Side-chain replacements in an antibody Fv modelled against the protease Prp

The target is the ribosomal processing cysteine protease Prp from Eubacteriales: MIHAVVNRAPSGDIIGFEVSGHSGYAEAGKDIVCAAVSAIVQTAILGLTDVVGIEVVYDQRPGEARCSVPEGLPFDLREKANIVLETMLCGLRSIQEGYGTYIKVEERRLR

The starting Fv, numbered sequentially along each chain, is: VH: QVQLVQSGAEVKKPGASVKVSCKASGYKDSDSRFHWVRQAPGQGLEWMGYITMGRNRAKYNEKFRGKATMTSDTSASTAYMELSSLRSDDTAVYYCARKEEGKFGFAYWGQGTTVTVSS VL: DIVMTQSPSTLSASVGDRVTITCKASQDVANALAWYQQKPGKAPKLLISDASKKASGVPSRFSGSGSGTEFTLTISSLQPDDFATYFCQQNLYTDKTFGQGTKLEIK

Computed backbone of the complex, before any changes:
């Protein structure tokens, strides 16, 4: 099962996320659930770094990805980052609706 | 602890190319991106771009687009930067650098690779 | 492009002095500001991240402050080991920029 956790600041802004595990849907190379999750996550990271143009801390290794977004972003950048990250969350929840035994999407509020 | 070990000093003629390597070792609690920073003699620090290990995707400072080509070999935990069509003003120390996981700022630096371009 | 401007460019001081180096950003970089120390022939060493967070092993006499466009590195009581060049760096944008450096020399 894939575990996707979205971290929210007290303001409600998404400030990071973690994706770990394996879906168990199919073998590597044929796992459309893993492929869909990876595509959504990687697109969000590119949206932050290449479209919005803001720095993130990003770590990726087999079966795990983590991303942190700077706190205290100026309003215009925060608004653009929110659109990217909320869209990612919508995409992940949409996968969960169709493949709920293979992925769990959670939200966690940080202090 | 992450360590970054770079390839040795290079002396090149104008028009040549050079490929600098940066090998990472130690515990993996750092950002997957390998950044490149140059420092010309007596000058400050200039960010050149990064390569994302595992994705082999580079982001360049526009100033160095076409001059630098950044690649990686995930199996060797090594990032590479090739400088093409060398000129004397490419003479500099070239550093690789990485962030600590969850933090902003380059916590890990290679020892630097001196590239000297002389006629 | 975000320009990071340090002042002063050169600072002469004595052991025991309190020194302050400033860094101004051409636009708002939030708290995404780092400070580095560099000695001749050596790689830069991270001192401060996120404007005020000391890196591991950095002596307590170093402190950072500021947000937005103005930032300060303070050394409360200079030691012989502190004579070096100091750089600020914005980390808010993907394209990183460094200040031009401040050389701290012994008087």
């Amino acid at each position: 099962m894939i575990h996707a956790v979205v971290n929210r600041a007290p303001s409600g802004d998404i400030i990071g996320f973690e994706v770990s595990g394996h879906s168990g849907y199919a073998e590597a190379g044929k796992d459309i659930v893993c492929a869909a999750v990876s595509a959504i996550v990687q697109t969000a990271i590119l949206g932050l770094t290449d479209v919005v143009g803001i720095e993130v801390v990003y770590d990726q290794r087999p079966g795990e990805a983590r991303c942190s977004v700077p706190e205290g972003l100026p309003f215009d950048l925060r608004e653009k980052a929110n659109i990217v990250l909320e869209t990612m969350l919508c995409g992940l929840r949409s996968i969960q609706e169709g493949y709920g035994t293979y992925i769990k999407v959670e939200e966690r509020r940080l202090r | 602890q992450v360590q970054l070990v770079q390839s040795g000093a290079e002396v090149k003629k104008p028009g040549a190319s050079v490929k600098v390597s940066c090998k990472a070792s130690g515990y993996k609690d750092s950002d997957s991106r390998f950044h490149w920073v140059r420092q010309a003699p007596g000058q400050g620090l200039e960010w050149m771009g990064y390569i994302t290990m595992g994705r082999n995707r580079a982001k360049y400072n526009e100033k160095f687009r076409g001059k630098a080509t950044m690649t990686s070999d995930t199996s060797a935990s090594t990032a590479y930067m090739e400088l093409s069509s060398l000129r004397s003003d490419d003479t500099a120390v070239y550093y690789c650098a990485r962030k600590e996981e969850g933090k902003f700022g380059f916590a890990y630096w290679g020892q630097g690779t001196t590239v000297t371009v002389s006629s | 492009d975000i320009v990071m401007t340090q002042s002063p460019s050169t600072l002469s001081a004595s052991v025991g002095d309190r020194v302050t180096i400033t860094c101004k950003a051409s636009q708002d970089v939030a708290n995404a500001l780092a400070w580095y120390q560099q000695k001749p022939g050596k790689a830069p060493k991270l001192l401060i991240s996120d404007a005020s967070k000391k890196a591991s092993g950095v002596p307590s006499r170093f402190s950072g402050s500021g947000s937005g466009t103005e930032f300060t590195l303070t050394i409360s009581s200079l030691q012989p080991d502190d004579f070096a060049t100091y750089f600020c760096q914005q980390n808010l944008y993907t394209d990183k920029t460094f200040g031009q450096g401040t050389k701290l020399e012994i008087k």

All structures here are computed, and every statement about binding is a prediction drawn from them rather than a measurement.

The first mutant combines heavy-chain Asp31Leu/Arg55Tyr with light-chain Asn91Arg. Asp31 lies near the like-charged target Glu55, which Asn91 grazes, while Arg55 hydrogen-bonds to target Gln42 and Gln60. Together these replacements are predicted to disfavor binding strongly. No reliable bound arrangement emerges, so the loss cannot be traced to a contact or to any one replacement.

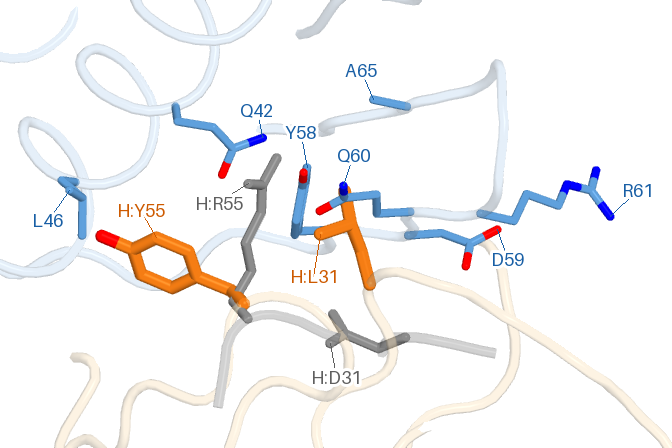
Heavy-chain Asp31Leu/Arg55Tyr is overlaid on the earlier pose near target Gln42, Tyr58 and Gln60, with old side chains gray, new ones orange and target residues blue. Here and below, any dashes link polar atoms that lie close in one sampled model; a bond that most other predictions lack is treated as absent in the text.

Light-chain Ala30Ser alters a CDR-L1 residue that brushes the target loop from Glu71 to Pro74. Applied to the starting design, it is predicted to be binding-neutral. The serine hydrogen-bonds to the backbone of target Gly72 and rests against Pro74, but this may only repay the cost of taking its hydroxyl out of water. Alanine is retained.

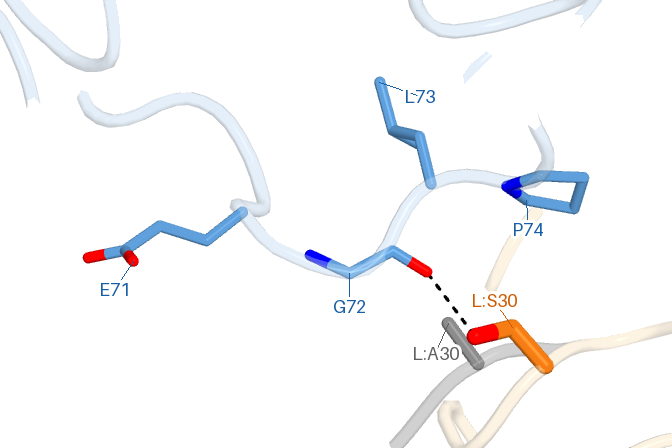
Light-chain Ala30Ser is shown beside target Glu71 to Pro74.

Light-chain Ala30Leu puts a larger side chain at the same glancing contact. Relative to the starting design, it is expected to bind worse. The leucine meets target Gly72, while across the interface heavy-chain Arg33 trades its bond to the target Val56 backbone for one to Thr49, and heavy-chain Phe104 leaves target Pro70. Since serine is tolerated, the extra bulk may be shifting the whole Fv.

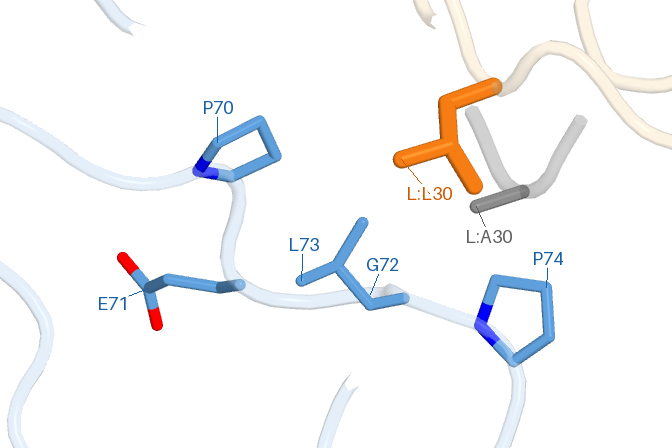
Light-chain Ala30Leu is shown with target Pro70 to Pro74.

The next mutant joins heavy-chain Arg57Lys to light-chain Ala30Leu/Tyr93Pro. Arg57 lies against target Leu46 and forms a salt bridge with Asp50, Ala30 skirts the target loop, and Tyr93 contacts target Leu77. With these in place, predicted binding falls sharply, and the complex cannot be modelled with confidence. Proline may distort CDR-L3, but Ala30Leu is already unfavorable alone.

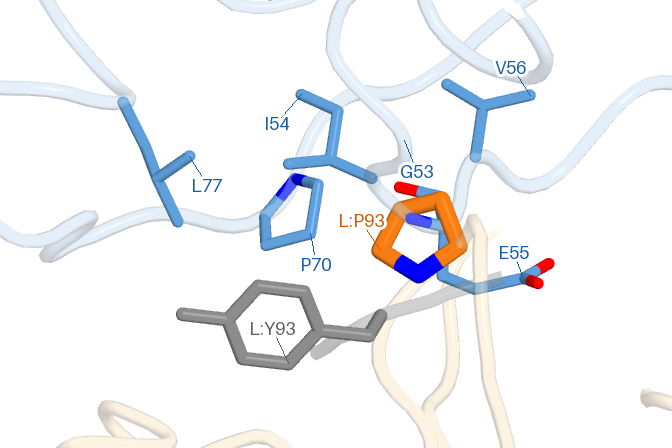
Light-chain Tyr93Pro is overlaid on the earlier pose near target Gly53, Glu55 and Leu77.

Heavy-chain Tyr50Lys replaces a CDR-H2 residue in faint contact with target Asp50. In the model it makes the binder inferior to the starting design. The lysine gains a salt bridge to target Glu55, but heavy-chain Arg57 leaves target Leu46 and light-chain Thr94 loses its bond to target Ile54. Heavy-chain Arg33 and Lys99 and light-chain Lys96 already pair with that glutamate, so another cation may crowd the site.

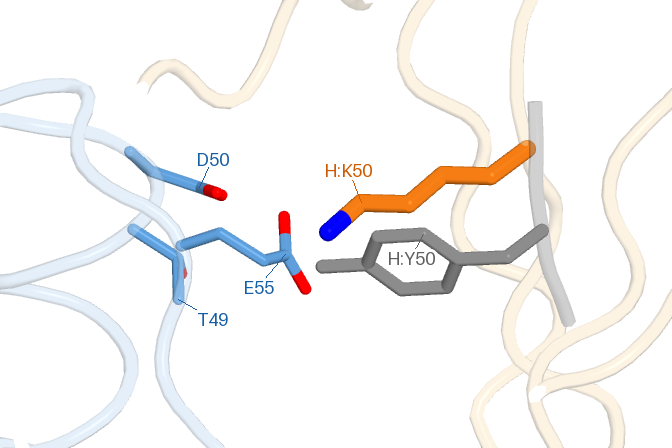
Heavy-chain Tyr50Lys is shown with target Thr49, Asp50 and Glu55.

Heavy-chain Lys28Pro/Tyr50Phe is next paired with light-chain Leu92Val. Lys28 and Tyr50 make little or no contact, whereas Leu92 nestles among target Pro70, Leu73, Pro74 and Leu77. The combination is predicted to disfavor binding. Valine keeps the main-chain hydrogen bond to target Glu55 but reaches only Pro74 of that nonpolar patch, and neither new heavy-chain residue engages the target. The shorter side chain is a plausible cause, though it is not tested alone.

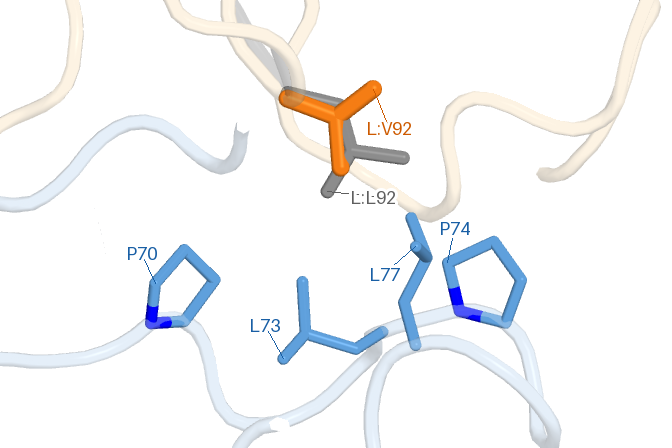
Light-chain Leu92Val is shown with target Pro70, Leu73, Pro74 and Leu77.

Another mutant carries heavy-chain Lys59Glu/Glu101Arg and light-chain Leu92Arg. Lys59 just reaches target Asp50, Glu101 pairs with target Arg66 beside Asp59, and Leu92 covers the nonpolar patch. Applied to the starting design, the set is computed to disfavor binding heavily. There is no dependable structure to inspect, but two charge reversals and a charge on a nonpolar surface could each contribute.

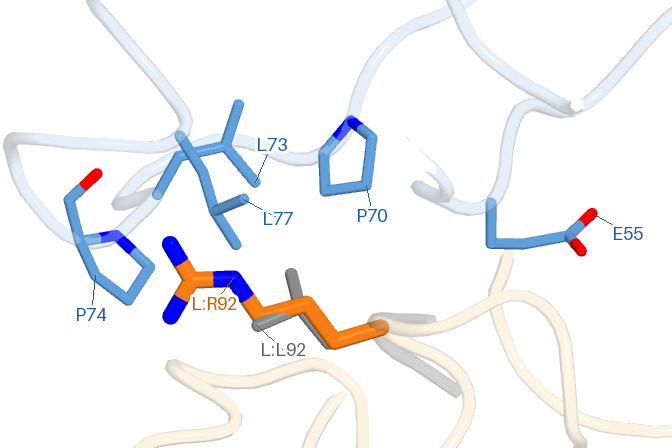
Light-chain Leu92Arg is overlaid on the earlier pose near target Pro70, Leu73 and Leu77.

Heavy-chain Arg57His changes the CDR-H2 residue that spans Leu46 and Asp50 on a target helix. Relative to the starting design, it is expected to bind better, and it becomes the best design so far. Histidine still contacts Leu46 and exchanges the Asp50 salt bridge for a hydrogen bond. Heavy-chain Asp31 and Ser32 gain contacts with target Val57, Tyr58 and Gln60, although light-chain Leu92 loses target Pro70 and Leu73. The compact ring may let CDR-H1 settle against the target strand.

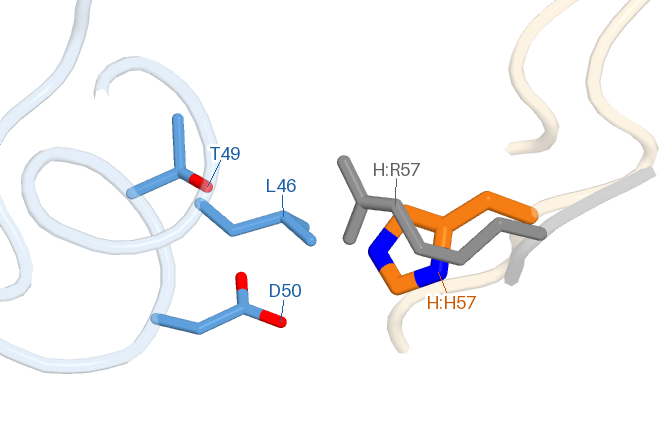
Heavy-chain Arg57His is shown with target Leu46, Thr49 and Asp50.

On this background, heavy-chain Asp31Leu removes a side chain that touches target Val57 and hydrogen-bonds to the Tyr58 backbone. With leucine in place, predicted binding falls. The new residue hardly engages the strand, and neighboring heavy-chain Ser32 loses its bonds to target Tyr58 and Gln60, despite gains in CDR-H3. The aspartate probably helps hold CDR-H1 in position through a bond that leucine cannot make.

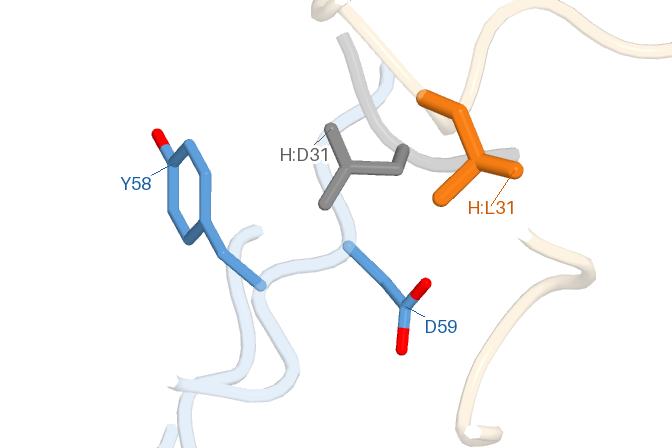
Heavy-chain Asp31Leu is shown near target Tyr58 and Asp59, with the old binder overlaid on the new pose.

Heavy-chain Arg55Leu comes next, with light-chain Ala32Leu/Thr94Ser. Arg55 now hydrogen-bonds to target Tyr58 and Gln60, Ala32 has no lasting contact, and Thr94 bonds to the target backbone at Thr49, Gly53 and Ile54. The replacements are predicted to make the binder superior to the best design so far, and all are carried forward. Leu55 lies against target Gln42 and Tyr58, Leu32 reaches target Pro70, and Ser94 keeps the bonds to Thr49 and Gly53. Added nonpolar contact may explain the gain, but the individual contributions cannot be separated.

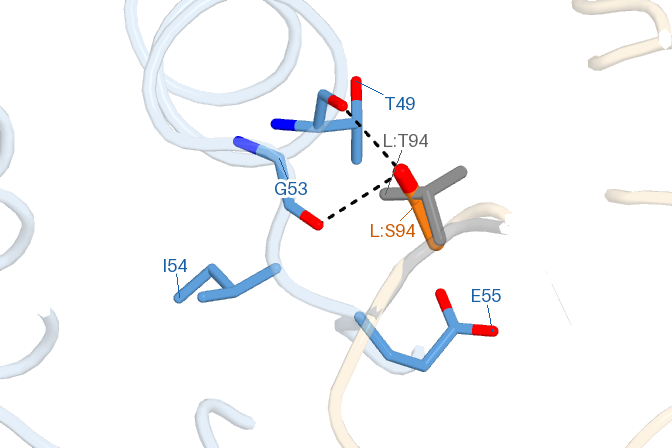
Light-chain Thr94Ser is shown with target Thr49, Gly53 and Ile54.

Heavy-chain Lys103Ser shortens a CDR-H3 residue that only skims target Val57. It has a neutral influence on predicted binding and is not kept. Serine is just as peripheral, which suggests that the charge matters little here.

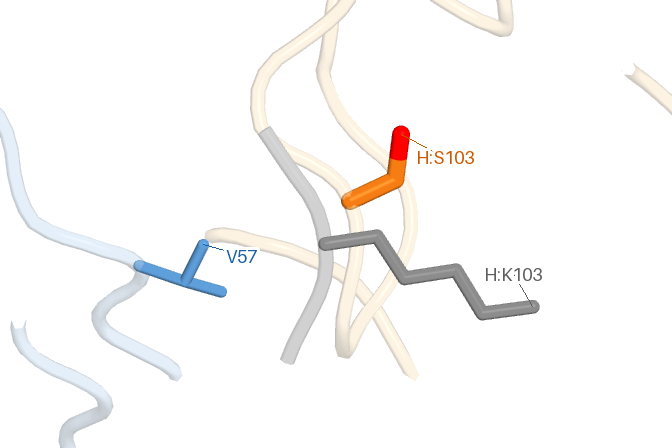
Heavy-chain Lys103Ser is shown with target Val57.

Light-chain Tyr93Met removes the CDR-L3 ring that leans on target Leu77. Applied to the best design so far, it is binding-neutral in the model, and tyrosine stays. Methionine contacts target Gly53 instead, so one modest contact apparently substitutes for another.

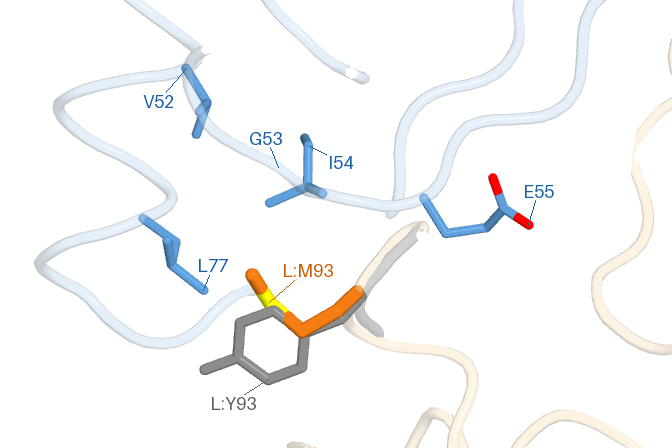
Light-chain Tyr93Met is shown with target Gly53 and Leu77.

Heavy-chain Glu100Leu takes the charge from another CDR-H3 residue at the fringe of target Val57. Relative to the best design so far, it is expected to bind about the same, and it is set aside. Leucine seems to find little surface to bury. As in the previous two mutants, heavy-chain Leu55 loses contact with target Tyr58 at no evident cost.

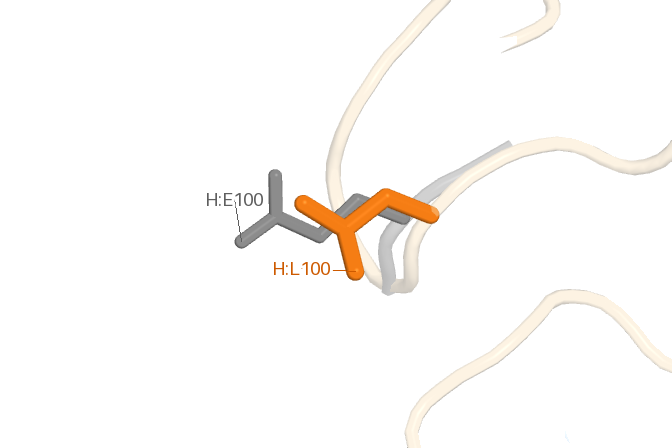
Heavy-chain Glu100Leu is shown with no target residue close enough to be drawn.

Heavy-chain Ser32Pro replaces a CDR-H1 residue that contacts target Tyr58 and hydrogen-bonds to the backbone there and at Gln60. With proline in place, predicted binding rises, and this mutant becomes the best design so far. Proline gives up those bonds but stays against Tyr58. Heavy-chain Ser30 gains a main-chain bond with target Gln60, and light-chain Ser94 bonds to the target Ile54 backbone. The ring may stiffen the loop in a shape suited to the strand.

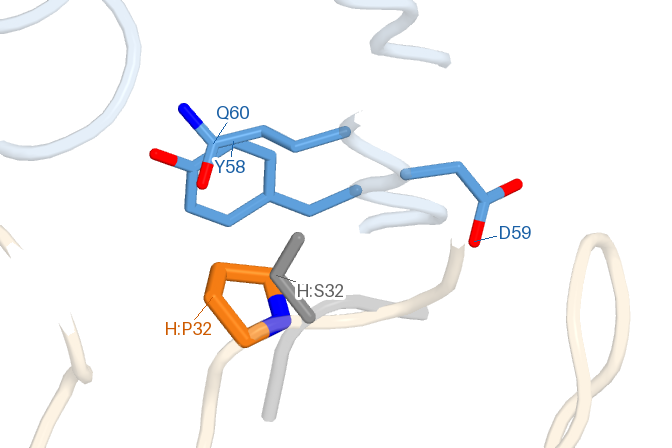
Heavy-chain Ser32Pro is shown with target Tyr58, Asp59 and Gln60.

Heavy-chain Arg33Lys is then combined with light-chain Ala30Tyr/Ser94Leu. Arg33 pairs with target Glu55 and bonds to the Val56 backbone, Ala30 grazes target Glu71 and Gly72, and Ser94 bonds to target Thr49, Gly53 and Ile54. The set is predicted to make the binder far inferior to the best design so far, and it yields no trustworthy complex. Lost hydrogen bonds and added bulk at both light-chain sites are possible causes.

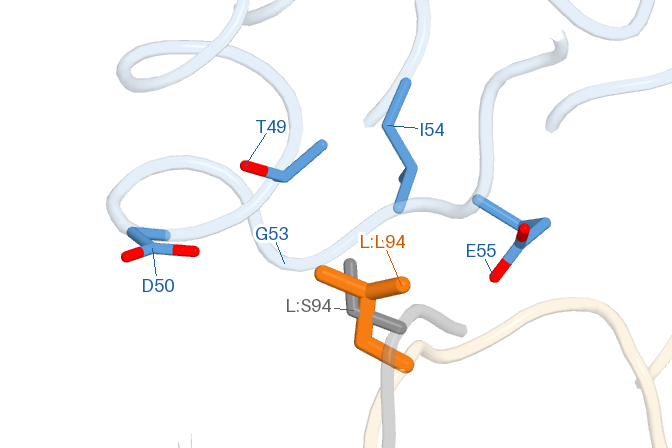
Light-chain Ser94Leu is shown with target Thr49, Gly53 and Ile54.

Heavy-chain Arg33His changes only the arginine that holds target Glu55 and Val56. This replacement within CDR-H1 is predicted to disfavor binding. Histidine makes no stable target contact, and light-chain Ser94 loses its bond to target Ile54. The ring is probably too short, and too seldom charged, to stand in for arginine here.

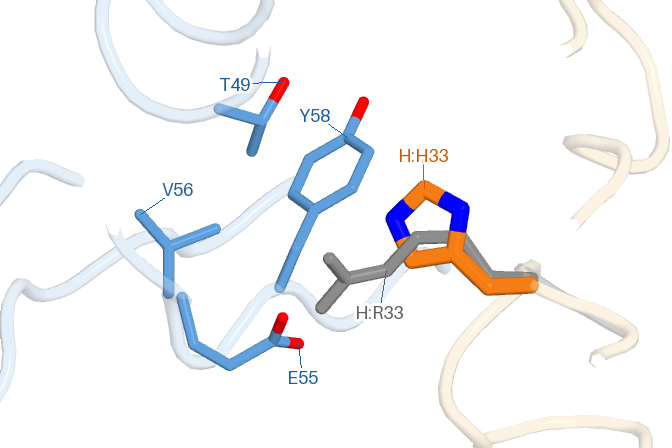
Heavy-chain Arg33His is shown with target Glu55, Val56 and Tyr58.

Heavy-chain Asp31Glu lengthens a residue that now rests on target Tyr58 and shares a main-chain hydrogen bond with it. Applied to the best design so far, it is predicted to be binding-neutral and is not adopted. Glutamate largely loses that contact, perhaps offset by heavy-chain Ser30 meeting target Arg61 and heavy-chain Lys59 meeting target Asp50.

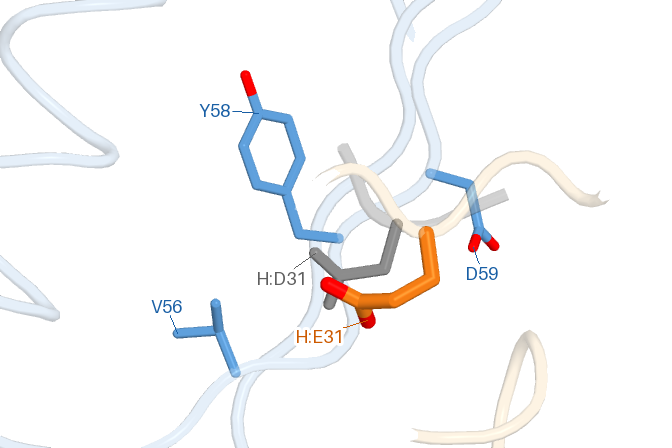
Heavy-chain Asp31Glu is shown with target Val56, Tyr58 and Asp59.

The best design overall carries heavy-chain Ser32Pro/Arg55Leu/Arg57His and light-chain Ala32Leu/Thr94Ser. It is predicted to bind far better than the starting design, through a confidently modelled interface. Its sequence is: VH: QVQLVQSGAEVKKPGASVKVSCKASGYKDSDPRFHWVRQAPGQGLEWMGYITMGLNHAKYNEKFRGKATMTSDTSASTAYMELSSLRSDDTAVYYCARKEEGKFGFAYWGQGTTVTVSS VL: DIVMTQSPSTLSASVGDRVTITCKASQDVANLLAWYQQKPGKAPKLLISDASKKASGVPSRFSGSGSGTEFTLTISSLQPDDFATYFCQQNLYSDKTFGQGTKLEIK

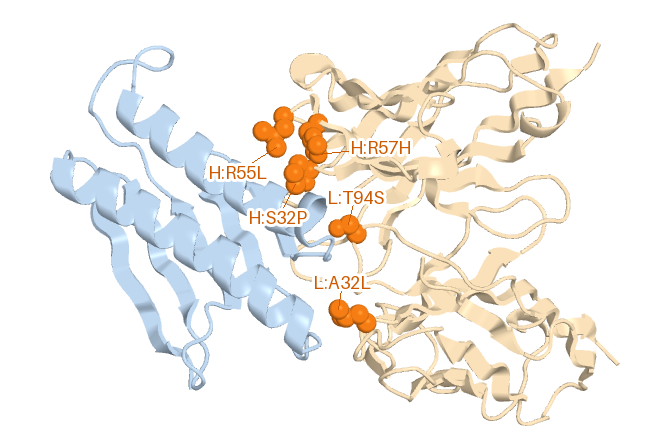
The final complex is shown with the target pale blue, the binder pale orange and the side chains that differ from the start as orange spheres.

The predictions favor a binder that surrounds target Glu55 with long cationic side chains, at heavy-chain Arg33 and Lys99 and light-chain Lys96, and hydrogen-bonds to the target backbone on either side. On one side, heavy-chain residues 30 and 31 pair with target Gln60 and Tyr58, with an acidic residue suiting position 31 and proline favored at 32. On the other, a small hydroxyl side chain at light-chain 94 reaches target Thr49 and Ile54.

Around this polar center, the favored design covers target Pro70 and Pro74 with the nonpolar heavy-chain Phe104 and light-chain Leu32 and Leu92. It meets the target helix with heavy-chain Leu55 and His57, and target Arg61 and Arg66 with heavy-chain Glu101. Heavy-chain positions 100 and 103 tolerate the replacements tried, and light-chain 93 accepts methionine. The predictions argue against bulk at light-chain 30 and, in the heavy chain, against leucine at 31, histidine at 33 and lysine at 50. Less certainly, since they appear only in combinations, valine or arginine at light-chain 92, proline at 93 and leucine at 94 are also best avoided.